The target was a RES domain-containing protein from Cyanophyceae. Its binding site spanned helices, strands and loops, and combined aromatic and aliphatic side chains with charged groups and exposed backbone.

Target sequence: MRIWRITATKHIDTVFSGVGGLYASGRWHPQGYKISYTSESLALASLEVFVHSETTDIPLACVSAIIPDRTPILEVTDLPVNWQDVSAYPALQKIGLNWLKAMKYPVLKVPSAIIPVEYNYLINPEHPDLKLQTEQVLTFQFDSRMWKKINL

Starting design, a 65-residue minibinder with three helices: MTTEEKVLKAAVEKLEGMGMEVNEEEILERVEEVLDEYEEKGIPVDNEEAVRDVAFEVHLGAVPF

A model of the two together, with the target as the first chain:
């Protein structure tokens, strides 16, 4: 299956490295762990970046890779009622950490907090059985009309 | 404040505003790496917009969903 991640154009060579998890926590990981967040579609990837973005002149790229069809994927199914809220981060981060430490599945399938019927795919970059390879690299730019709603 | 301190502050504030826990020492190392890239290319980071752009670049590397 194809997955997508957006990054600064000059950093495309490390797009799936997951080193950002060493700097900060995420919805599904505590701070201090390598993890790569990817989306099932470019449209979803763009929304996930956009909700925390401001206008910028930095060149962006969208990068695809293929998860092979036989790749073991763990799907998260039993979520707390408040899972879309920041208050759930400790519970979700525990789910992600348990997955990372178990080293059984290279991929964790999670719902998007923005579009809950669509999925993000979390990649353990240190799992020996999956090494993502870049499929496509395309120039990416947010449509300028998207910024009209950020005033105020 | 130095340019590094301005970029670090902006990146940390963005991530904490998303509800994330941050390691400032690790983010500072990343900020230094990105600023070194700008220096190598002769691109100045000497105004508020440029500081914000570098901070966004650091943020993109850590963007959690």
């Amino acid at each position: 299956m194809r997955i997508w991640r957006i990054t600064a154009t000059k950093h495309i060579d490390t797009v799936f490295s997951g080193v950002g998890g060493l700097y900060a926590s995420g919805r599904w990981h505590p701070q201090g762990y390598k993890i790569s967040y990817t989306s099932e579609s470019l449209a979803l990837a763009s929304l996930e970046v956009f909700v925390h973005s401001e206008t910028t002149d930095i060149p962006l790229a969208c990068v695809s890779a293929i998860i092979p069809d036989r790749t073991p994927i763990l799907e998260v199914t039993d979520l707390p009622v408040n899972w879309q809220d920041v208050s759930a981060y400790p519970a979700l981060q525990k789910i992600g950490l348990n997955w990372l430490k178990a080293m059984k599945y290279p991929v964790l399938k999670v719902p998007s907090a923005i579009i809950p019927v669509e999925y993000n795919y979390l990649i353990n970059p240190e799992h020996p059985d999956l090494k993502l390879q870049t499929e496509q690299v395309l120039t990416f730019q947010f449509d300028s009309r998207m910024w009209k709603k950020i005033n105020l | 404040m130095t340019t590094e301190e301005k970029v670090l502050k902006a990146a940390v504030e963005k991530l904490e505003g998303m509800g994330m826990e941050v390691n400032e020492e690790e983010i500072l190392e990343r900020v230094e790496e990105v600023l070194d890239e700008y220096e190598e290319k002769g691109i100045p980071v000497d105004n508020e917009e440029a500081v914000r752009d570098v901070a966004f670049e650091v943020h993109l590397g850590a963007v959690p969903f």

All structures and binding effects described here were predicted, and none were measured. Each mutant was made from the best design at that point, called the parent, and compared with it.

## Positions 23 and 61

With tyrosine in place of Asn23 and tryptophan in place of Gly61, the first mutant came out far behind in the prediction. The new loop tyrosine preserved the backbone hydrogen bond to target Tyr23 and the packing against target Gln31. In helix 3, tryptophan reached target Tyr23, whereas glycine had made little contact. Elsewhere, binder Leu15 and Met20 lost their packing against target Ala24 and Tyr89, respectively. The added bulk may have shifted the binder, although neither substitution was tested alone.

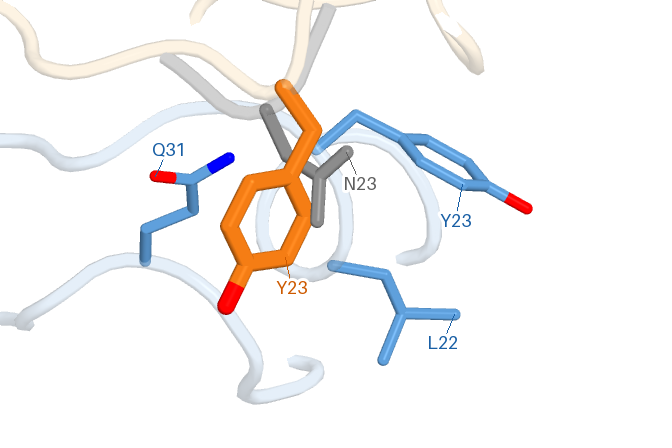
Tyrosine (orange) in place of Asn23 (gray), with target Leu22, Tyr23 and Gln31 in blue. These views use one predicted model apiece and draw its polar contacts as dashes; some don't hold up in repeat predictions, and the text doesn't count them.

## Position 21

Alanine in place of Glu21 was expected to give a weaker binder. This loop residue hydrogen-bonded to target Ser25 through its backbone, and alanine did the same. The losses lay elsewhere, including hydrogen bonds from binder Lys14 to target His52 and from binder Met18 to target Tyr89. The local contacts did not explain the result.

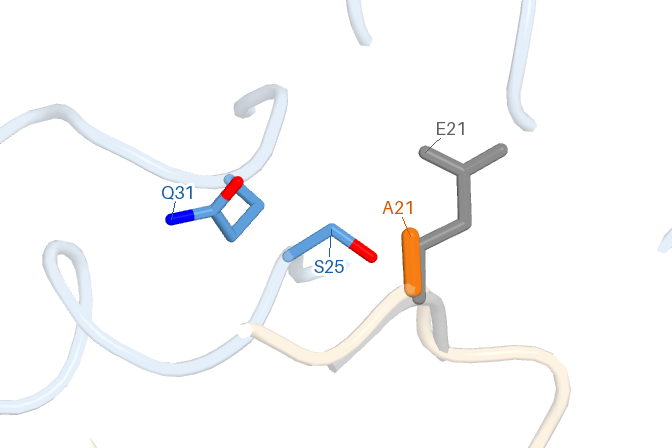
Alanine in place of Glu21, beside target Ser25 and Gln31.

## Positions 14 and 65

A mutant carrying arginine in place of Lys14 and alanine in place of Phe65 came out about level in the prediction, and the parent was retained. Arginine, in helix 1, kept the hydrogen bond to the backbone of target His52 and added a salt bridge to target Glu54. At the binder's C-terminus, alanine still touched target Tyr37 and Glu48 but no longer reached Thr38 or Asn120. A gain may have offset a loss, or both substitutions may have mattered little.

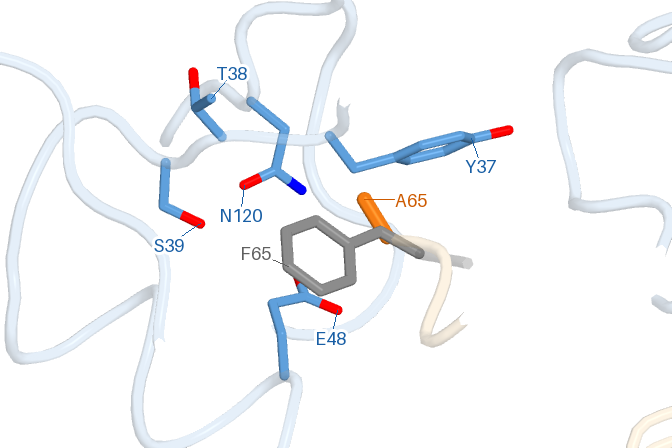
Alanine in place of Phe65, with target Tyr37, Thr38, Glu48 and Asn120.

## Position 65

Arginine in place of Phe65 fell behind the parent in the prediction. The phenyl ring had rested against target Tyr37, Thr38, Glu48 and Asn120. Arginine instead lay along target Glu48 and His52, hydrogen-bonding to the backbone of the former. A long, charged side chain apparently suited the patch around target Tyr37 poorly.

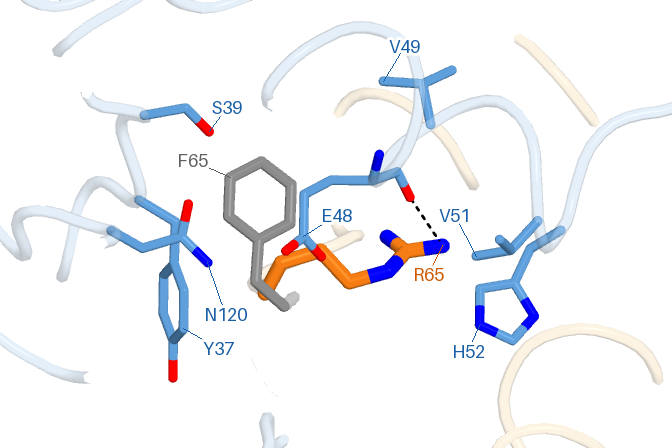
Arginine in place of Phe65, with target Tyr37, Glu48, His52 and Asn120.

## Positions 38 and 65

Glutamate in place of Tyr38, combined with valine in place of Phe65, was expected to weaken binding. The helix 2 tyrosine had only grazed target Lys10 and Ile58, and glutamate made no lasting contact. Valine, like alanine earlier, touched only target Tyr37 and Glu48. Binder Lys14 also traded target His52 for Glu54. The cost could not be assigned to either substitution.

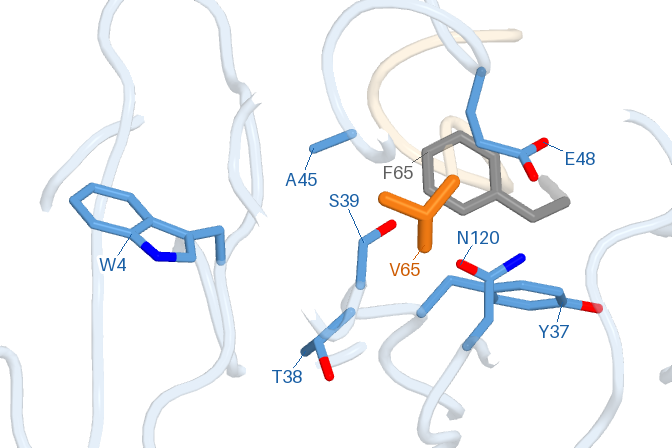
Valine in place of Phe65 near target Tyr37 and Glu48, with the parent superimposed on the mutant's pose.

## Positions 37 and 57

The mutant with tyrosine in place of Glu37 and glutamine in place of Glu57 was expected to be a much weaker binder. Each glutamate, one in helix 2 and one in helix 3, had formed a salt bridge with target Lys10 and a hydrogen bond with target His11. The neutral replacements retained some packing but none of these polar interactions, suggesting that this part of the target favored negative charge on the binder.

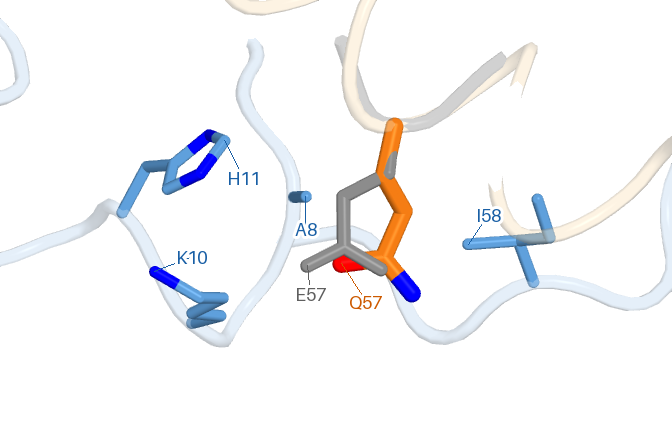
Glutamine in place of Glu57, with target Ala8, Lys10, His11 and Ile58.

## Positions 14 and 15

Glutamine in place of Lys14 and alanine in place of Leu15 together put the mutant far behind in the prediction. In the parent, these helix 1 residues had contacted target His52 and Ala24, respectively. The mutant could not be placed reliably on the target, so its contacts were unknown. Losing a positive charge, a hydrophobic side chain or both could have been responsible.

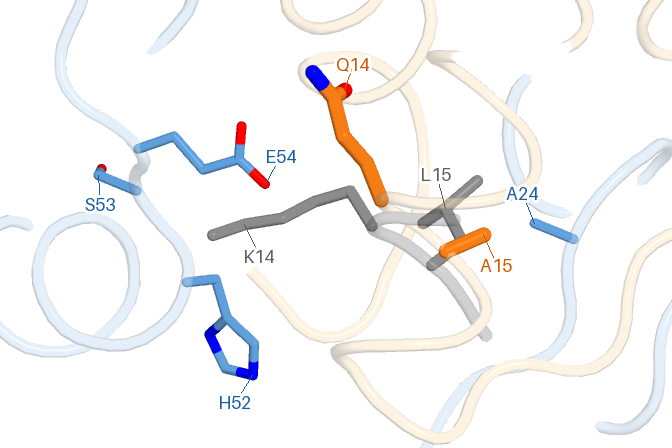
Glutamine in place of Lys14 and alanine in place of Leu15, with target Ala24, His52, Ser53 and Glu54.

## Positions 19 and 26

Much weaker binding was predicted for arginine in place of Gly19 together with leucine in place of Glu26. The loop glycine had lain at the fringe of target Val86 and Tyr89, and the helix 2 glutamate against target Leu22 and Tyr23. No dependable binding arrangement emerged for the mutant. Glycine permits backbone angles that other residues disfavor, so strain in the loop was one possible cause.

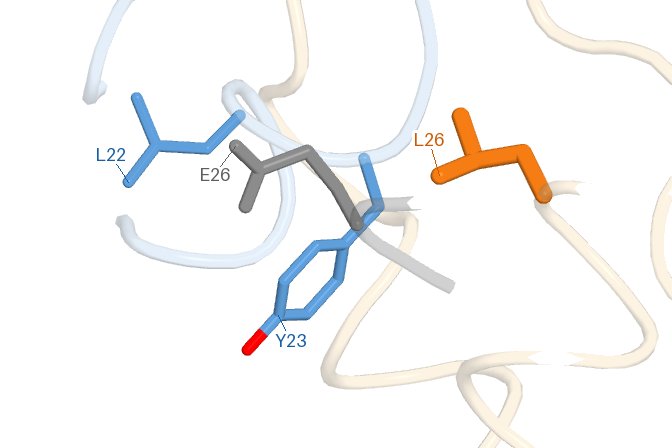
Leucine in place of Glu26 near target Leu22 and Tyr23, with the mutant superimposed on the parent's pose.

## Position 26

On its own, leucine in place of Glu26 came out ahead in the prediction, and this mutant became the parent. Leucine met the same target residues, Leu22 and Tyr23, probably matching their nonpolar surfaces better than a carboxylate had. Binder Lys14 meanwhile left target His52 for a salt bridge with Glu54. The comparison implicated arginine at position 19 in the preceding mutant's decline.

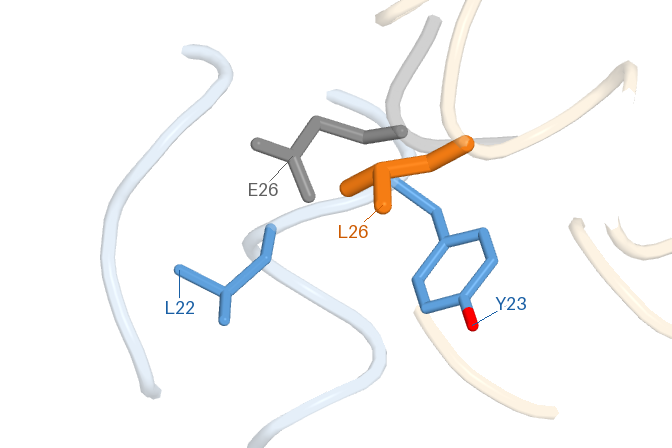
Leucine in place of Glu26, beside target Leu22 and Tyr23.

## Positions 57 and 62

With leucine in place of Glu57 and tryptophan in place of Ala62, the design was expected to be a weaker binder. Leucine lay against target Lys10, His11 and Ile58 but could not maintain the salt bridge to the lysine. Tryptophan contacted target Gly20 and Tyr23, whereas alanine had touched Ala24. The outcome was again consistent with a preference for an acid at position 57, although the tryptophan's bulk may have contributed.

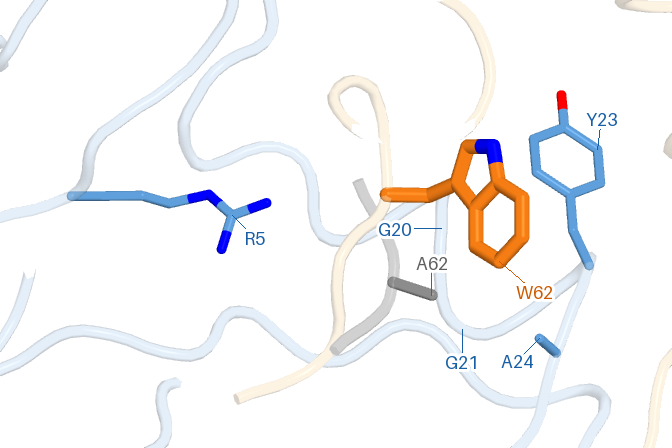
Tryptophan in place of Ala62, with target Gly20, Tyr23 and Ala24.

## Positions 26 and 63

Tryptophan in place of Leu26, paired with asparagine in place of Val63, came out behind in the prediction. Tryptophan held on to target Tyr23 but lost Leu22. In the binder's tail, asparagine reached target Arg5, whereas valine had made only marginal contacts. Leucine may have fitted position 26 better than the larger ring, but the two effects were not separated.

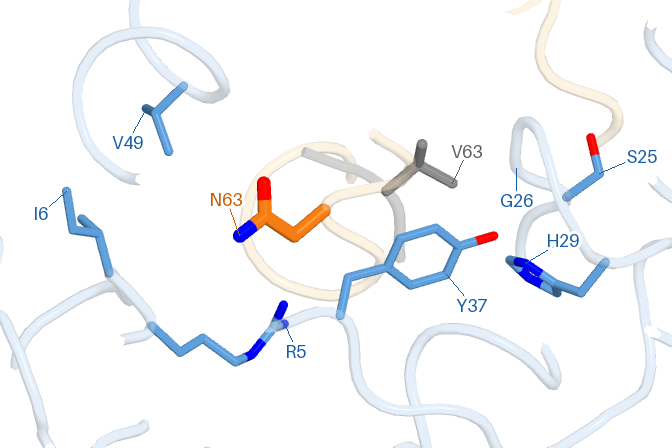
Asparagine in place of Val63, with target Arg5, Ser25, Gly26 and Tyr37.

## Position 18

Arginine in place of Met18 left predicted binding essentially unchanged and was not carried forward. The helix 1 methionine had scarcely engaged the target in this parent. Arginine packed against and hydrogen-bonded to target His52, and its backbone bonded to target Tyr89. However, binder Phe56 lost contact with target Val49 and Ile58, which may have cancelled those gains.

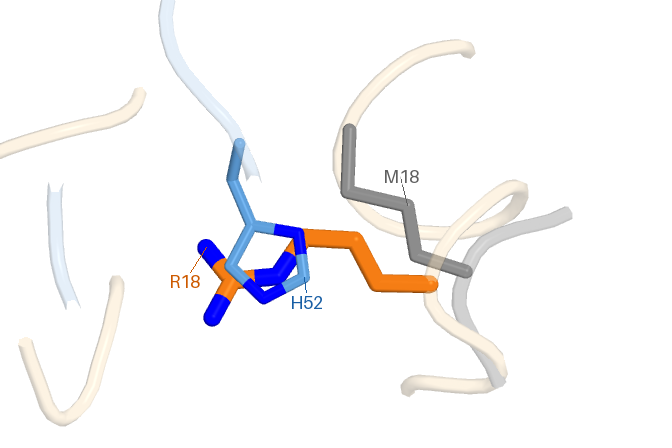
Arginine in place of Met18, beside target His52.

## Position 30

A weaker binder was expected from tryptophan in place of Arg30. The helix 2 arginine had sat close to the like charge of target Lys10. Tryptophan removed that pairing and packed against target His11 and Tyr23. These seemingly favorable changes did not account for the outcome.

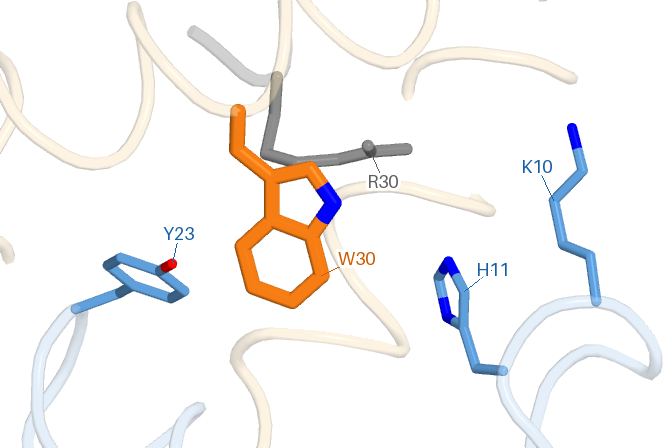
Tryptophan in place of Arg30, with target Lys10, His11 and Tyr23.

## Positions 30 and 65

The mutant with glutamine in place of Arg30 and alanine in place of Phe65 was expected to be a stronger binder and became the parent. Glutamine only brushed target Tyr23, but it removed the positive charge near target Lys10 without adding bulk. Alanine retained just target Tyr37 among the phenylalanine's partners, while binder Pro64 took up contact with target Glu48. Reduced repulsion and a resettled tail were both plausible contributors.

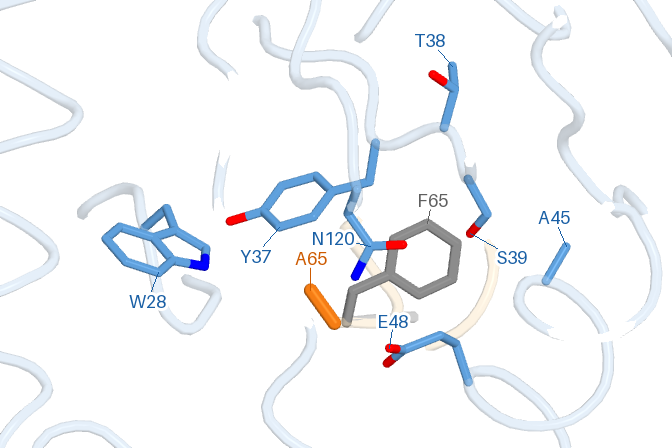
Alanine in place of Phe65, with target Tyr37, Ala45, Glu48 and Asn120.

## Position 14

Asparagine in place of Lys14 came out far behind in the prediction. The shorter, neutral side chain hardly reached target Glu54, and the salt bridge disappeared. Helix 3 also lost contacts, including those of binder Phe56 with target Val49 and Leu60. New hydrogen bonds elsewhere evidently did not compensate, suggesting that a long, positive side chain here helped seat the binder.

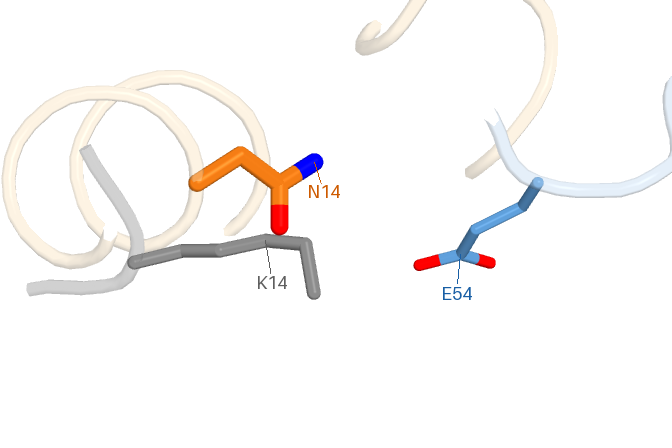
Asparagine in place of Lys14, beside target Glu54.

## Position 21 revisited

With aspartate in place of Glu21, the mutant was about even with the parent in the prediction and was not adopted. The hydrogen bonding from its backbone to target Ser25 persisted. Because alanine had preserved that bonding yet fallen behind, an acidic or polar side chain may have mattered in a way the contacts did not reveal.

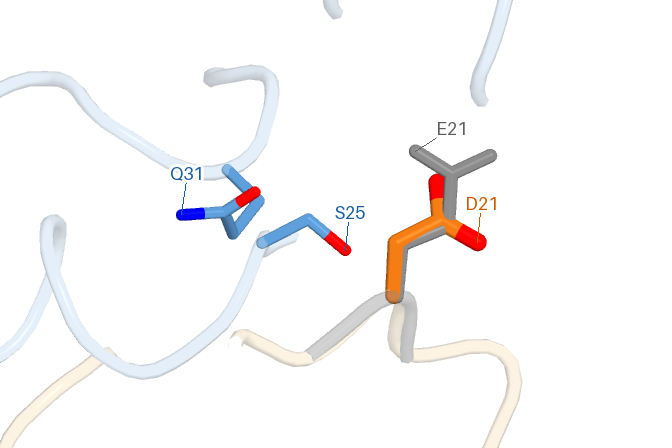
Aspartate in place of Glu21, with target Ser25 and Gln31.

## Positions 53 and 63

Glutamine in place of Asp53, together with serine in place of Val63, came out ahead in the prediction, and both were kept. In helix 3, glutamine stayed against target Ile58 but gave up the hydrogen bond to target Thr56. Serine still touched target Tyr37 but lacked valine's backbone hydrogen bond to target Arg5. These contacts did not explain the gain. Binder Asp53 had approached target Asp57 in some earlier models, so reduced repulsion was possible, but neither substitution was isolated.

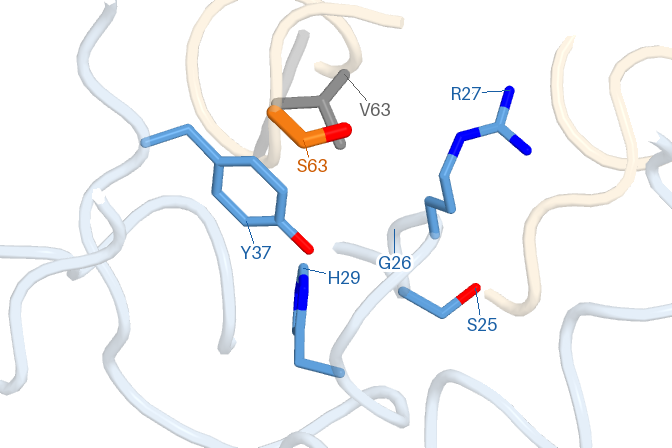
Serine in place of Val63, with target Ser25, Gly26, Arg27, His29 and Tyr37.

## Final design and interface preferences

This last mutant was the best overall and was expected to be a much stronger binder than the starting design. It carried five substitutions, giving Leu26, Gln30, Gln53, Ser63 and Ala65.

Final sequence: MTTEEKVLKAAVEKLEGMGMEVNEELILEQVEEVLDEYEEKGIPVDNEEAVRQVAFEVHLGASPA

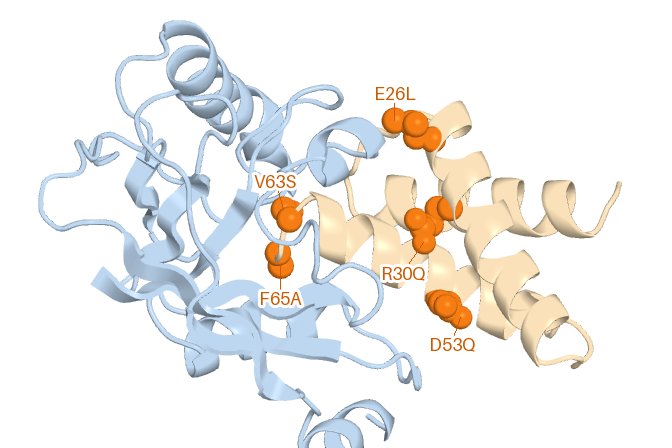
The final complex, with the target in pale blue, the binder in pale orange and side chains that differ from the start as orange spheres.

The predictions favored complementary charges at two places: a long, basic side chain at binder position 14 facing target Glu54, and acids at positions 37 and 57 facing target Lys10, joined in the final model by binder Glu33. They also favored medium-sized aliphatic residues at positions 26 and 27, against the patch formed by target Leu22 and Tyr23. Binder Phe56 and Leu60, which were never varied, supplied broad hydrophobic packing around target Val49. The backbone at positions 21 and 23 paired with target Ser25 and Tyr23, with either acid acceptable at position 21.

The best-ranked combination had neutral, polar residues at positions 30, 53 and 63, and needed no aromatic ring at 65. The predictions disfavored arginine at 19 or 65, alanine at 21, and loss of the charges at 14, 37 and 57. Every mutant that placed tryptophan against target Tyr23, from position 26, 30, 61 or 62, came out behind, although only the one at position 30 was tested alone.